# Shaping a helical minibinder against a sorting domain

The target is a secretion system C-terminal sorting domain-containing protein from Bacteria candidate phyla, and the binder has 69 residues.

Target sequence: MPEVEQERGWDLGWLSFTNPTDGNLKVRYAYQRPTNLGIVGYDVQGRNCFSFHRRLSGQGTIGLDLTRLPEGVYLLRITEGDHQRIEKLVLLK

Starting binder: MSKDEKEAGEIALELADKYMPNGTPSPEKPTEEDKEKAVRWYEIIVKLHPDDKSAREFIKLVADLFLNN

Structure prediction before any mutation:
């Protein structure tokens, strides 16, 4: 698996991204089988600020452009098939 | 920004800094006081977003990290 700053692995795959981010969020992944990836970002008041969904397999990198969002803390709901977890993203420009 | 929005933001920042210092939930168990803050935060978000089930479910999941740890 490639080196990453903030990462989480599980039996069928691996996902990572830089945190803090300047708004150009690079998401690296490696999935052994086709996986429905969801990343939904919420601000601290519960507003949905962005969402990303894609079916992925193999290894790759995806760029998410969050530069329009204000600096601050965001809470991410990350789904990978039936797996769900929560992570904190810090946006610093 | 409304009083509720400001309070929710302050609670969320405090709890995330304390219990998610590396971006993922810490194994540290929340104090009873911090659990009460998580409930308050959840209640505010439900009030702010009464018609947004997805936001309420997400914020409930985040708050549950502090109640079920």
């Amino acid at each position: 698996m490639p080196e990453v700053e903030q990462e989480r692995g599980w039996d069928l795959g691996w996902l990572s991204f830089t945190n803090p981010t300047d708004g150009n969020l690079k998401v690296r992944y490696a999935y052994q089988r086709p996986t429905n990836l969801g990343i939904v970002g919420y601000d601290v008041q519960g507003r949905n600020c962005f969402s990303f969904h894609r079916r992925l397999s193999g290894q790759g990198t995806i760029g998410l452009d969050l530069t329009r969002l204000p600096e601050g803390v965001y809470l991410l709901r990350i789904t990978e098939g039936d797996h769900q977890r929560i992570e904190k993203l810090v946006l610093l420009k | 920004m409304s009083k509720d929005e400001k309070e929710a933001g302050e609670i969320a920042l405090e709890l995330a800094d304390k219990y998610m210092p590396n971006g993922t939930p810490s194994p540290e168990k929340p104090t009873e006081e911090d659990k009460e803050k998580a409930v308050r935060w959840y209640e505010i978000i439900v009030k702010l977003h009464p018609d947004d089930k997805s936001a309420r479910e997400f914020i409930k999941l985040v708050a549950d990290l502090f109640l079920n740890n």

The site lies mostly on the target's β-strands. Target Leu75 and Ile86 offer a hydrophobic surface, with Tyr42 and Arg77 nearby. Target Val44, Gln45 and Gly46 form a turn leading to Arg47, while Glu87 and Lys88 lie along a strand near the C-terminus. The binder meets this site with three helices and their connecting loops.

All structures and binding effects here are predictions, not measurements, and may be mistaken. Mutations always refer to the binder, and each mutant is compared with the current lead, the best design up to that point.

## The first loop and the hydrophobic surface

With T24S+L65V, predicted affinity rises. Thr24, in the binder's first loop, only rests against target Glu87, whereas Ser24 hydrogen-bonds to it through both backbone and side chain. In helix 3, the shorter Val65 largely withdraws from target Ile86. The new bonds plausibly explain the gain, although neither mutation is tested alone. This mutant becomes the current lead.

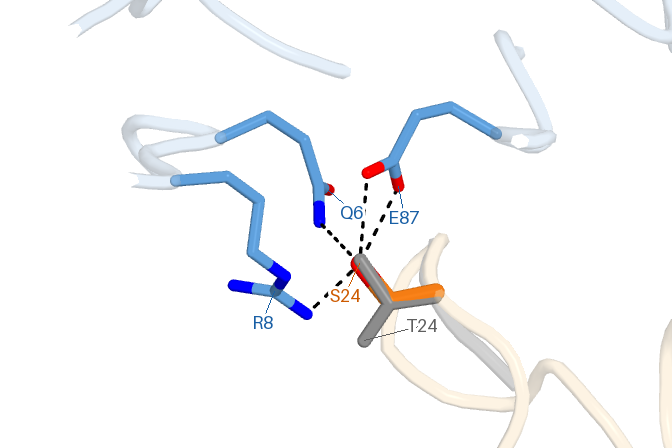
T24S beside target Gln6, Arg8 and Glu87, with the old side chain gray, the new one orange and target residues blue. Throughout, dashed lines are the polar contacts of just the one model drawn; the description keeps to bonds found in a majority of the models.

P21I+F58H+L61Q makes the modelled interaction much weaker, and no reliable binding arrangement emerges. In the current lead, loop residue Pro21 grazes target Lys88, while Phe58 and Leu61 of helix 3 cover target Ile86 and its surroundings. Polar replacements probably suit that greasy surface poorly. The mutant is dropped.

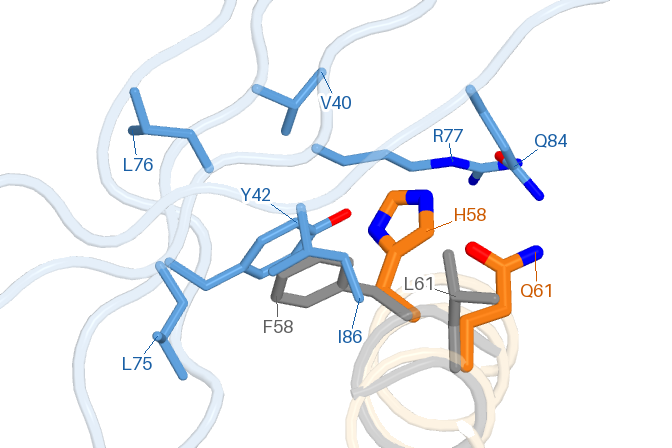
F58H and L61Q, overlaid on the earlier pose, near target Tyr42, Leu75, Arg77 and Ile86.

## The turn and the Lys88 strand

A16T+W41Y+H49N raises predicted affinity sharply. In helix 1, Ala16 scarcely reaches target Lys88, but Thr16 forms a backbone hydrogen bond to it. In helix 2, Tyr41 keeps tryptophan's bond to the backbone of target Val44 while giving up contact with Leu75. Loop residue Asn49 likewise keeps histidine's bond to the backbone of target Gln45, without leaning on Gly46 and Arg47.

Binder Leu48 now meets target Gln45, and binder Phe58 trades target Arg77 for Gly46. Smaller hydrogen-bond donors may let the binder settle more closely around the turn, but the credit cannot be divided. The current lead now carries these mutations as well as T24S+L65V.

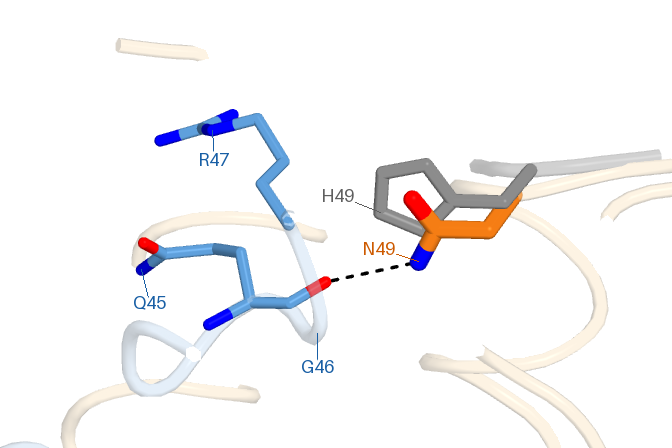
H49N beside target Gln45, Gly46 and Arg47.

For E5Y+M20E+L61P, predicted affinity falls steeply and the model cannot place the binder with confidence. Glu5, in helix 1, loses the charge that pairs with target Arg47. Loop residue Met20, which lies across target Leu75, Ile86, Glu87 and Lys88, becomes an acid in a partly hydrophobic setting. Proline may also disrupt helix 3. The current lead stands.

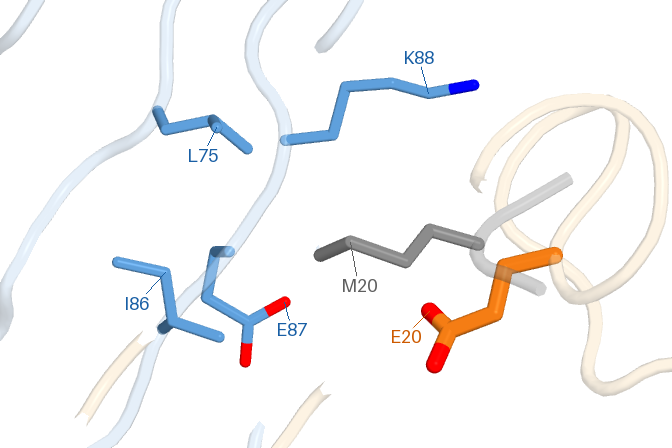
M20E, overlaid on the earlier pose, near target Leu75, Ile86, Glu87 and Lys88.

## Contacts around the rim

L13R+N22D+E57Q leaves predicted affinity essentially unchanged. Arg13, in helix 1, gives up leucine's contact with target Val73, while binder Asp17 gains a salt bridge to target Lys88. Asp22 retains the loop's bond to target Gln6, which uses the binder's backbone. In helix 3, Gln57 replaces a salt bridge to target Arg77 with a hydrogen bond. These exchanges may balance out, and the current lead is kept.

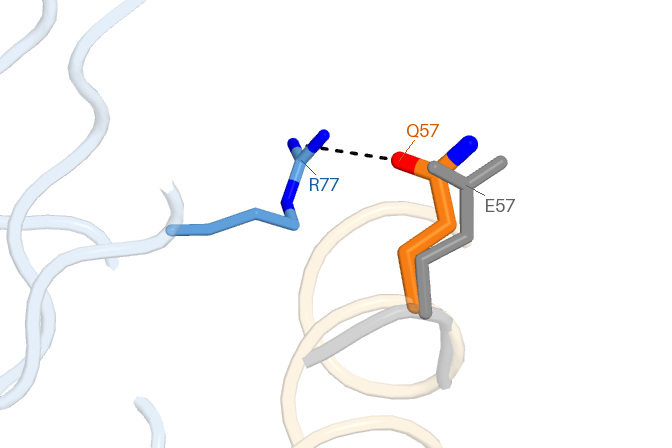
E57Q beside target Arg77.

The modelled interaction gets far weaker with L13P+S54A+L61F, which yields no dependable complex. Since arginine is tolerated at position 13, damage to helix 1 by proline is a likelier problem than losing target Val73. In helix 3, Ala54 lacks the hydroxyl that bonds to target Tyr42, and Phe61 adds bulk where leucine meets target Arg77 and Gln84.

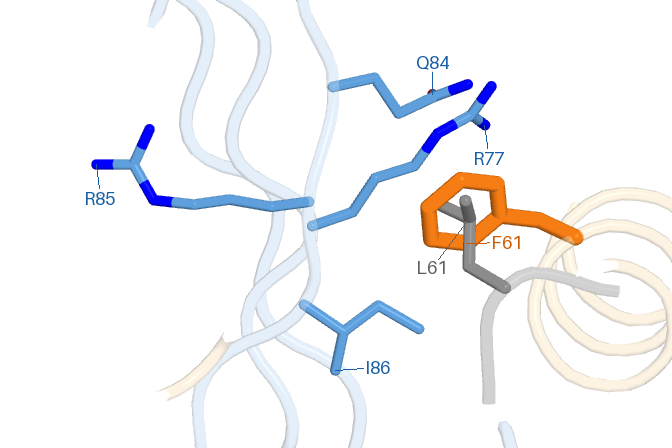
L61F among target Arg77, Gln84, Arg85 and Ile86.

E5H+N22E+L48Q brings a large fall in predicted affinity. Glu22 preserves the backbone bond to target Gln6. His5 still touches target Gln45 but forfeits the salt bridge to Arg47. In helix 2, Gln48 loses leucine's hold on target Gln45, and the neighboring Asn49 loses its bond there too. The damage appears to center on the turn.

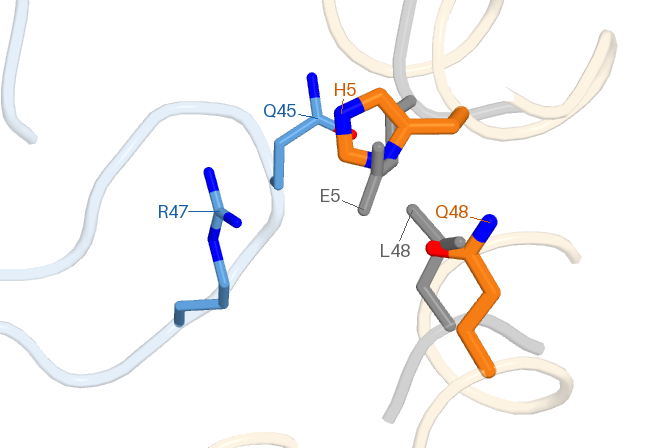
E5H and L48Q near target Gln45 and Arg47.

With E5P+A12S+L48F, the modelled interaction weakens greatly and the binder's placement becomes uncertain. Pro5 cannot pair with target Arg47 and may distort helix 1. Ser12 puts a hydroxyl where alanine's methyl meets target Val44, and Phe48 may crowd target Gln45. Any of these could contribute.

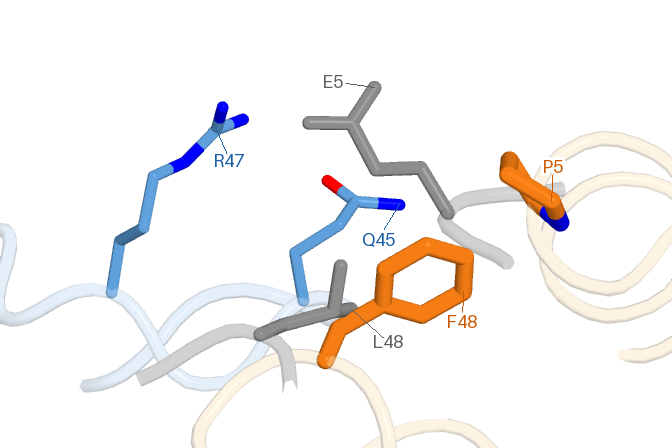
E5P and L48F near target Gln45 and Arg47.

Under I45L+N49F, predicted affinity falls. Leu45, in helix 2, keeps isoleucine's contacts with target Gln45 and Gly46. Phe49 lies against target Gly46 and Arg47 but cannot bond to the Gln45 backbone, and binder Leu48 loses touch with that glutamine. New contacts, from binder Ser24 to target Arg8 and binder Leu61 to target Ile86, do not compensate. Position 49 seems to need a well-placed hydrogen bond more than extra surface.

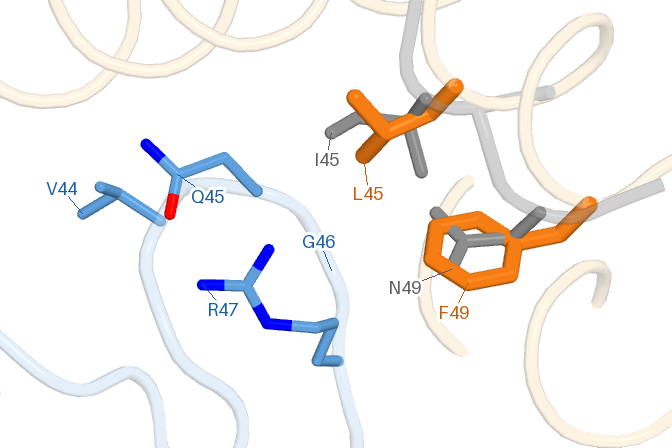
N49F and I45L along target Val44, Gln45, Gly46 and Arg47.

## The loops and the face of helix 3

G23W+S24Y+N49K lowers predicted affinity drastically, leaving no trustworthy docked structure. In the current lead, Gly23 pairs backbone to backbone with target Lys88, and Ser24 bonds to target Gln6 and Glu87. Large aromatic rings probably cannot follow this close approach. Lysine at 49 also brings positive charge near target Arg47.

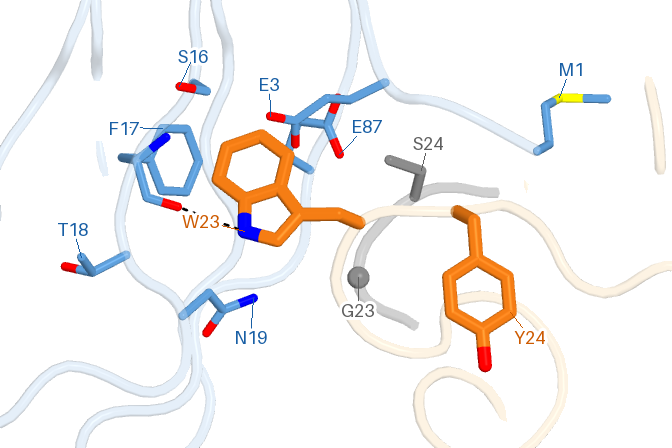
G23W and S24Y near target residues including Phe17, Asn19 and Glu87.

A55K+E57Y, both in helix 3, makes the modelled interaction much weaker. Ala55 just brushes target Gly46, and lysine finds no lasting partner. Tyr57 touches target Arg77 without a salt bridge, while binder Ser54 loses its bonds to target Tyr42 and binder Leu61 leaves target Gln84. Since the mutant containing Gln57 holds its ground, charge loss alone is an unlikely explanation; the bulkier residues may shift the helix.

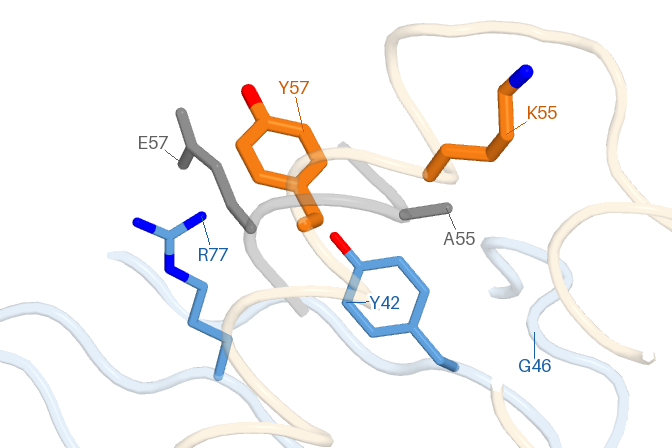
E57Y and A55K near target Tyr42, Gly46 and Arg77.

For Y41F+F58N, the fall in predicted affinity is large. Without its hydroxyl, Phe41 cannot bond to the backbone of target Val44. Asn58 gains hydrogen bonds to target Tyr42 and Arg77 but abandons Gly46 and Leu75, and binder Met20 also leaves target Leu75. New polar bonds apparently cannot repay a lost backbone anchor and lost hydrophobic cover.

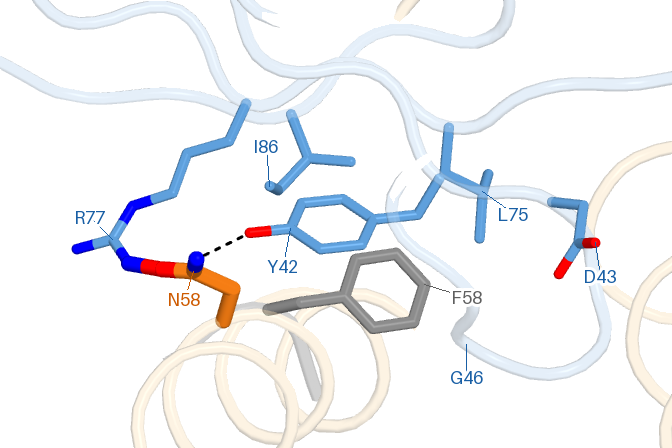
F58N among target Tyr42, Gly46, Leu75 and Arg77.

A12T+D17L+M20V weakens the modelled interaction severely, and no convincing complex forms. Thr12 adds a branch against target Val44, and Leu17 removes a negative charge near target Lys88. Val20 remains hydrophobic but is probably too short to span target Leu75 and the Lys88 strand as methionine does.

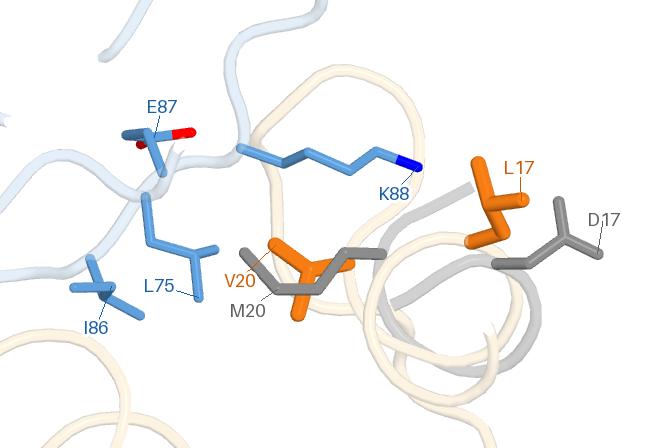
M20V and D17L, overlaid on the earlier pose, near target Leu75, Ile86, Glu87 and Lys88.

With S24G+N49A, predicted affinity drops a long way. Gly24 manages only a backbone bond to target Glu87, and Ala49 no longer holds target Gln45. Binder Ile45 also slips off target Gly46, and binder Ser54 loses its backbone bond to target Tyr42. Since neither mutation adds bulk, the result suggests that the polar side chains themselves help position the binder.

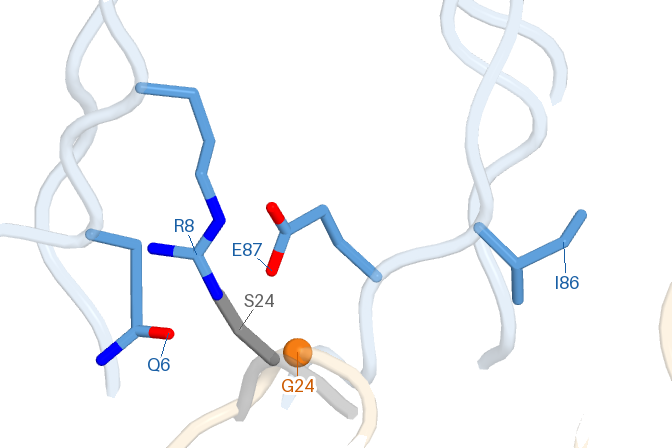
S24G near target Gln6, Arg8, Ile86 and Glu87.

## Side-chain fit across the site

A12Y+D17N makes the modelled interaction far weaker, with no well-defined binding mode. Asp17 has only a glancing contact with target Lys88, and asparagine is similar in size. The likelier cause is the tyrosine ring, placed where only a methyl group meets target Val44.

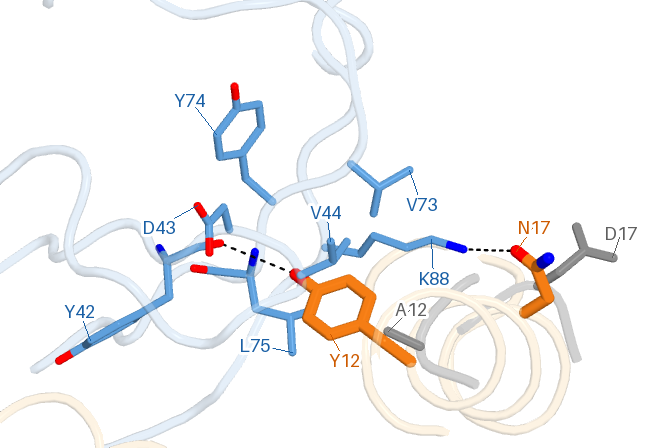
A12Y and D17N near target Val44, Val73, Leu75 and Lys88.

Predicted affinity under L13V+M20K falls sharply, and the complex cannot be modelled reliably. Val13 shortens the side chain facing target Val73 and is less suited to a helix. Lys20 has methionine's reach but brings a charge toward target Leu75, Ile86 and the like-charged Lys88. With the Glu20 and Val20 mutants, this suggests a need for both length and nonpolar character.

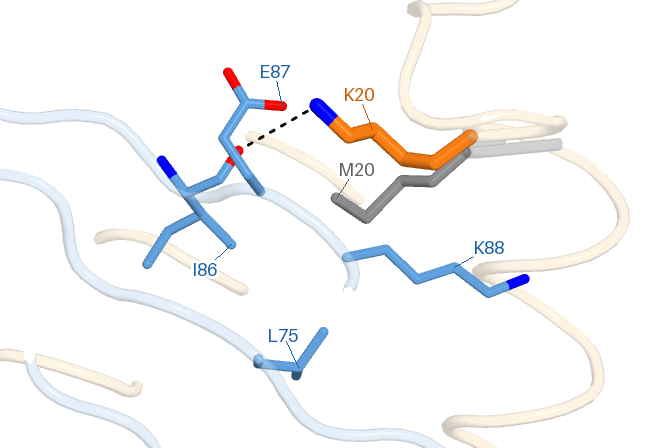
M20K beside target Leu75, Ile86, Glu87 and Lys88.

T16N+I45V gives a much weaker modelled interaction and an uncertain pose. Thr16 bonds to target Lys88 through its backbone, which asparagine could also do, and Val45 is just one carbon smaller than the isoleucine against target Gln45 and Gly46. The contacts do not explain so large a loss.

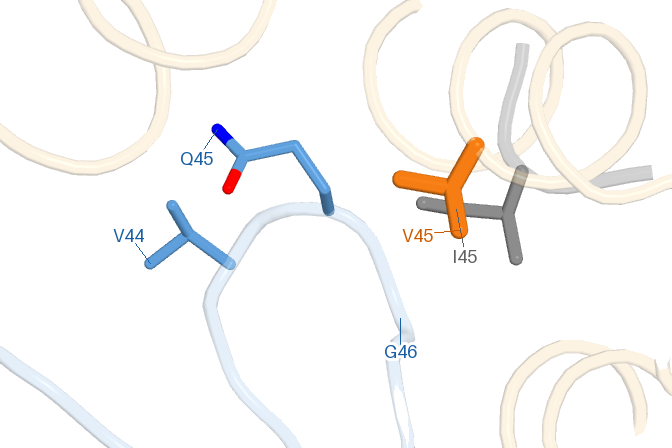
I45V beside target Val44, Gln45 and Gly46.

With L48Y+S54M+F58V, predicted affinity falls heavily. Tyr48 loses contact with target Gln45, and Met54 touches target Tyr42 without serine's hydrogen bonds. Val58 no longer reaches target Tyr42, Gly46 or Leu75, and binder Met20 also leaves target Leu75. Hydrophobicity alone seems insufficient at position 58.

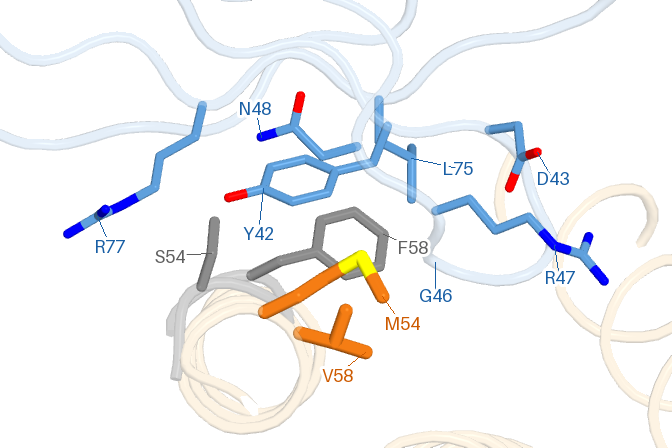
S54M and F58V near target Tyr42, Gly46, Leu75 and Arg77.

P21R+Y41E+F58W weakens the modelled interaction greatly, leaving the binder without a credible placement. Arg21 frees the loop from proline's constraint and adds positive charge near target Lys88. Glu41 cannot ordinarily donate a hydrogen bond to the target Val44 backbone, and Trp58 may overfill the space that phenylalanine occupies.

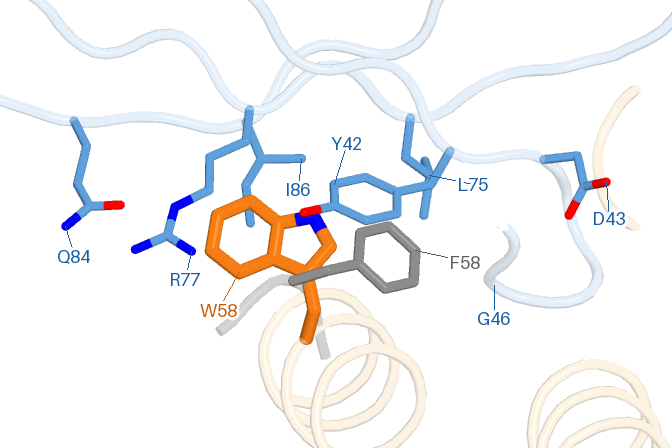
F58W among target Tyr42, Leu75, Arg77 and Ile86.

## What the target wants

The best design overall carries A16T+T24S+W41Y+H49N+L65V. Its predicted affinity is far above that of the starting binder, and its interface is modelled with confidence.

Final binder: MSKDEKEAGEIALELTDKYMPNGSPSPEKPTEEDKEKAVRYYEIIVKLNPDDKSAREFIKLVADVFLNN

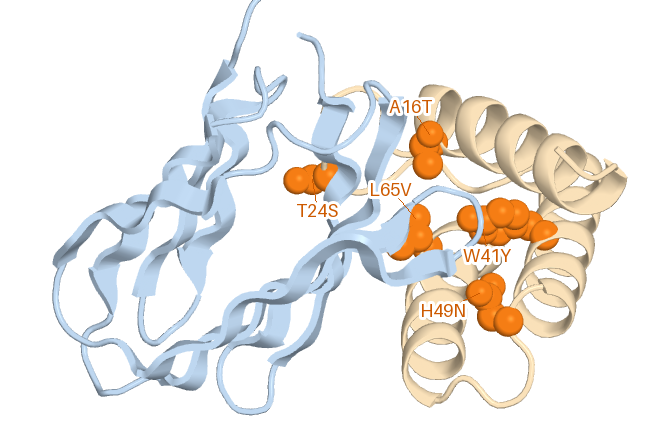
The final complex, with the target pale blue, the binder pale orange and side chains that differ from the start as orange spheres.

Because the mutations come in groups, preferences at single positions are inferences. Over the target's hydrophobic surface, the predictions favor a long, uncharged Met20 and a medium-sized aromatic Phe58, supported by Val62 against target Ile86 and Leu61 against target Arg77 and Gln84.

At the target's turn, they favor binder Tyr41 and Asn49 as donors to the backbone, a tiny Ala12 against target Val44, aliphatic Ile45 and Leu48 against target Gln45, and acidic Glu5 opposite target Arg47. Along the Lys88 strand, they favor binder Thr16 and a compact Gly23–Ser24 loop, while binder Ser54 supplies a hydroxyl for target Tyr42. Binder positions 13, 22 and 57 appear to allow some variation.

The predictions argue against prolines within the helices, charges at position 20, polar or differently sized residues at 58, bulk at 12, 23 and 24, and removal of the small polar groups that anchor the interface.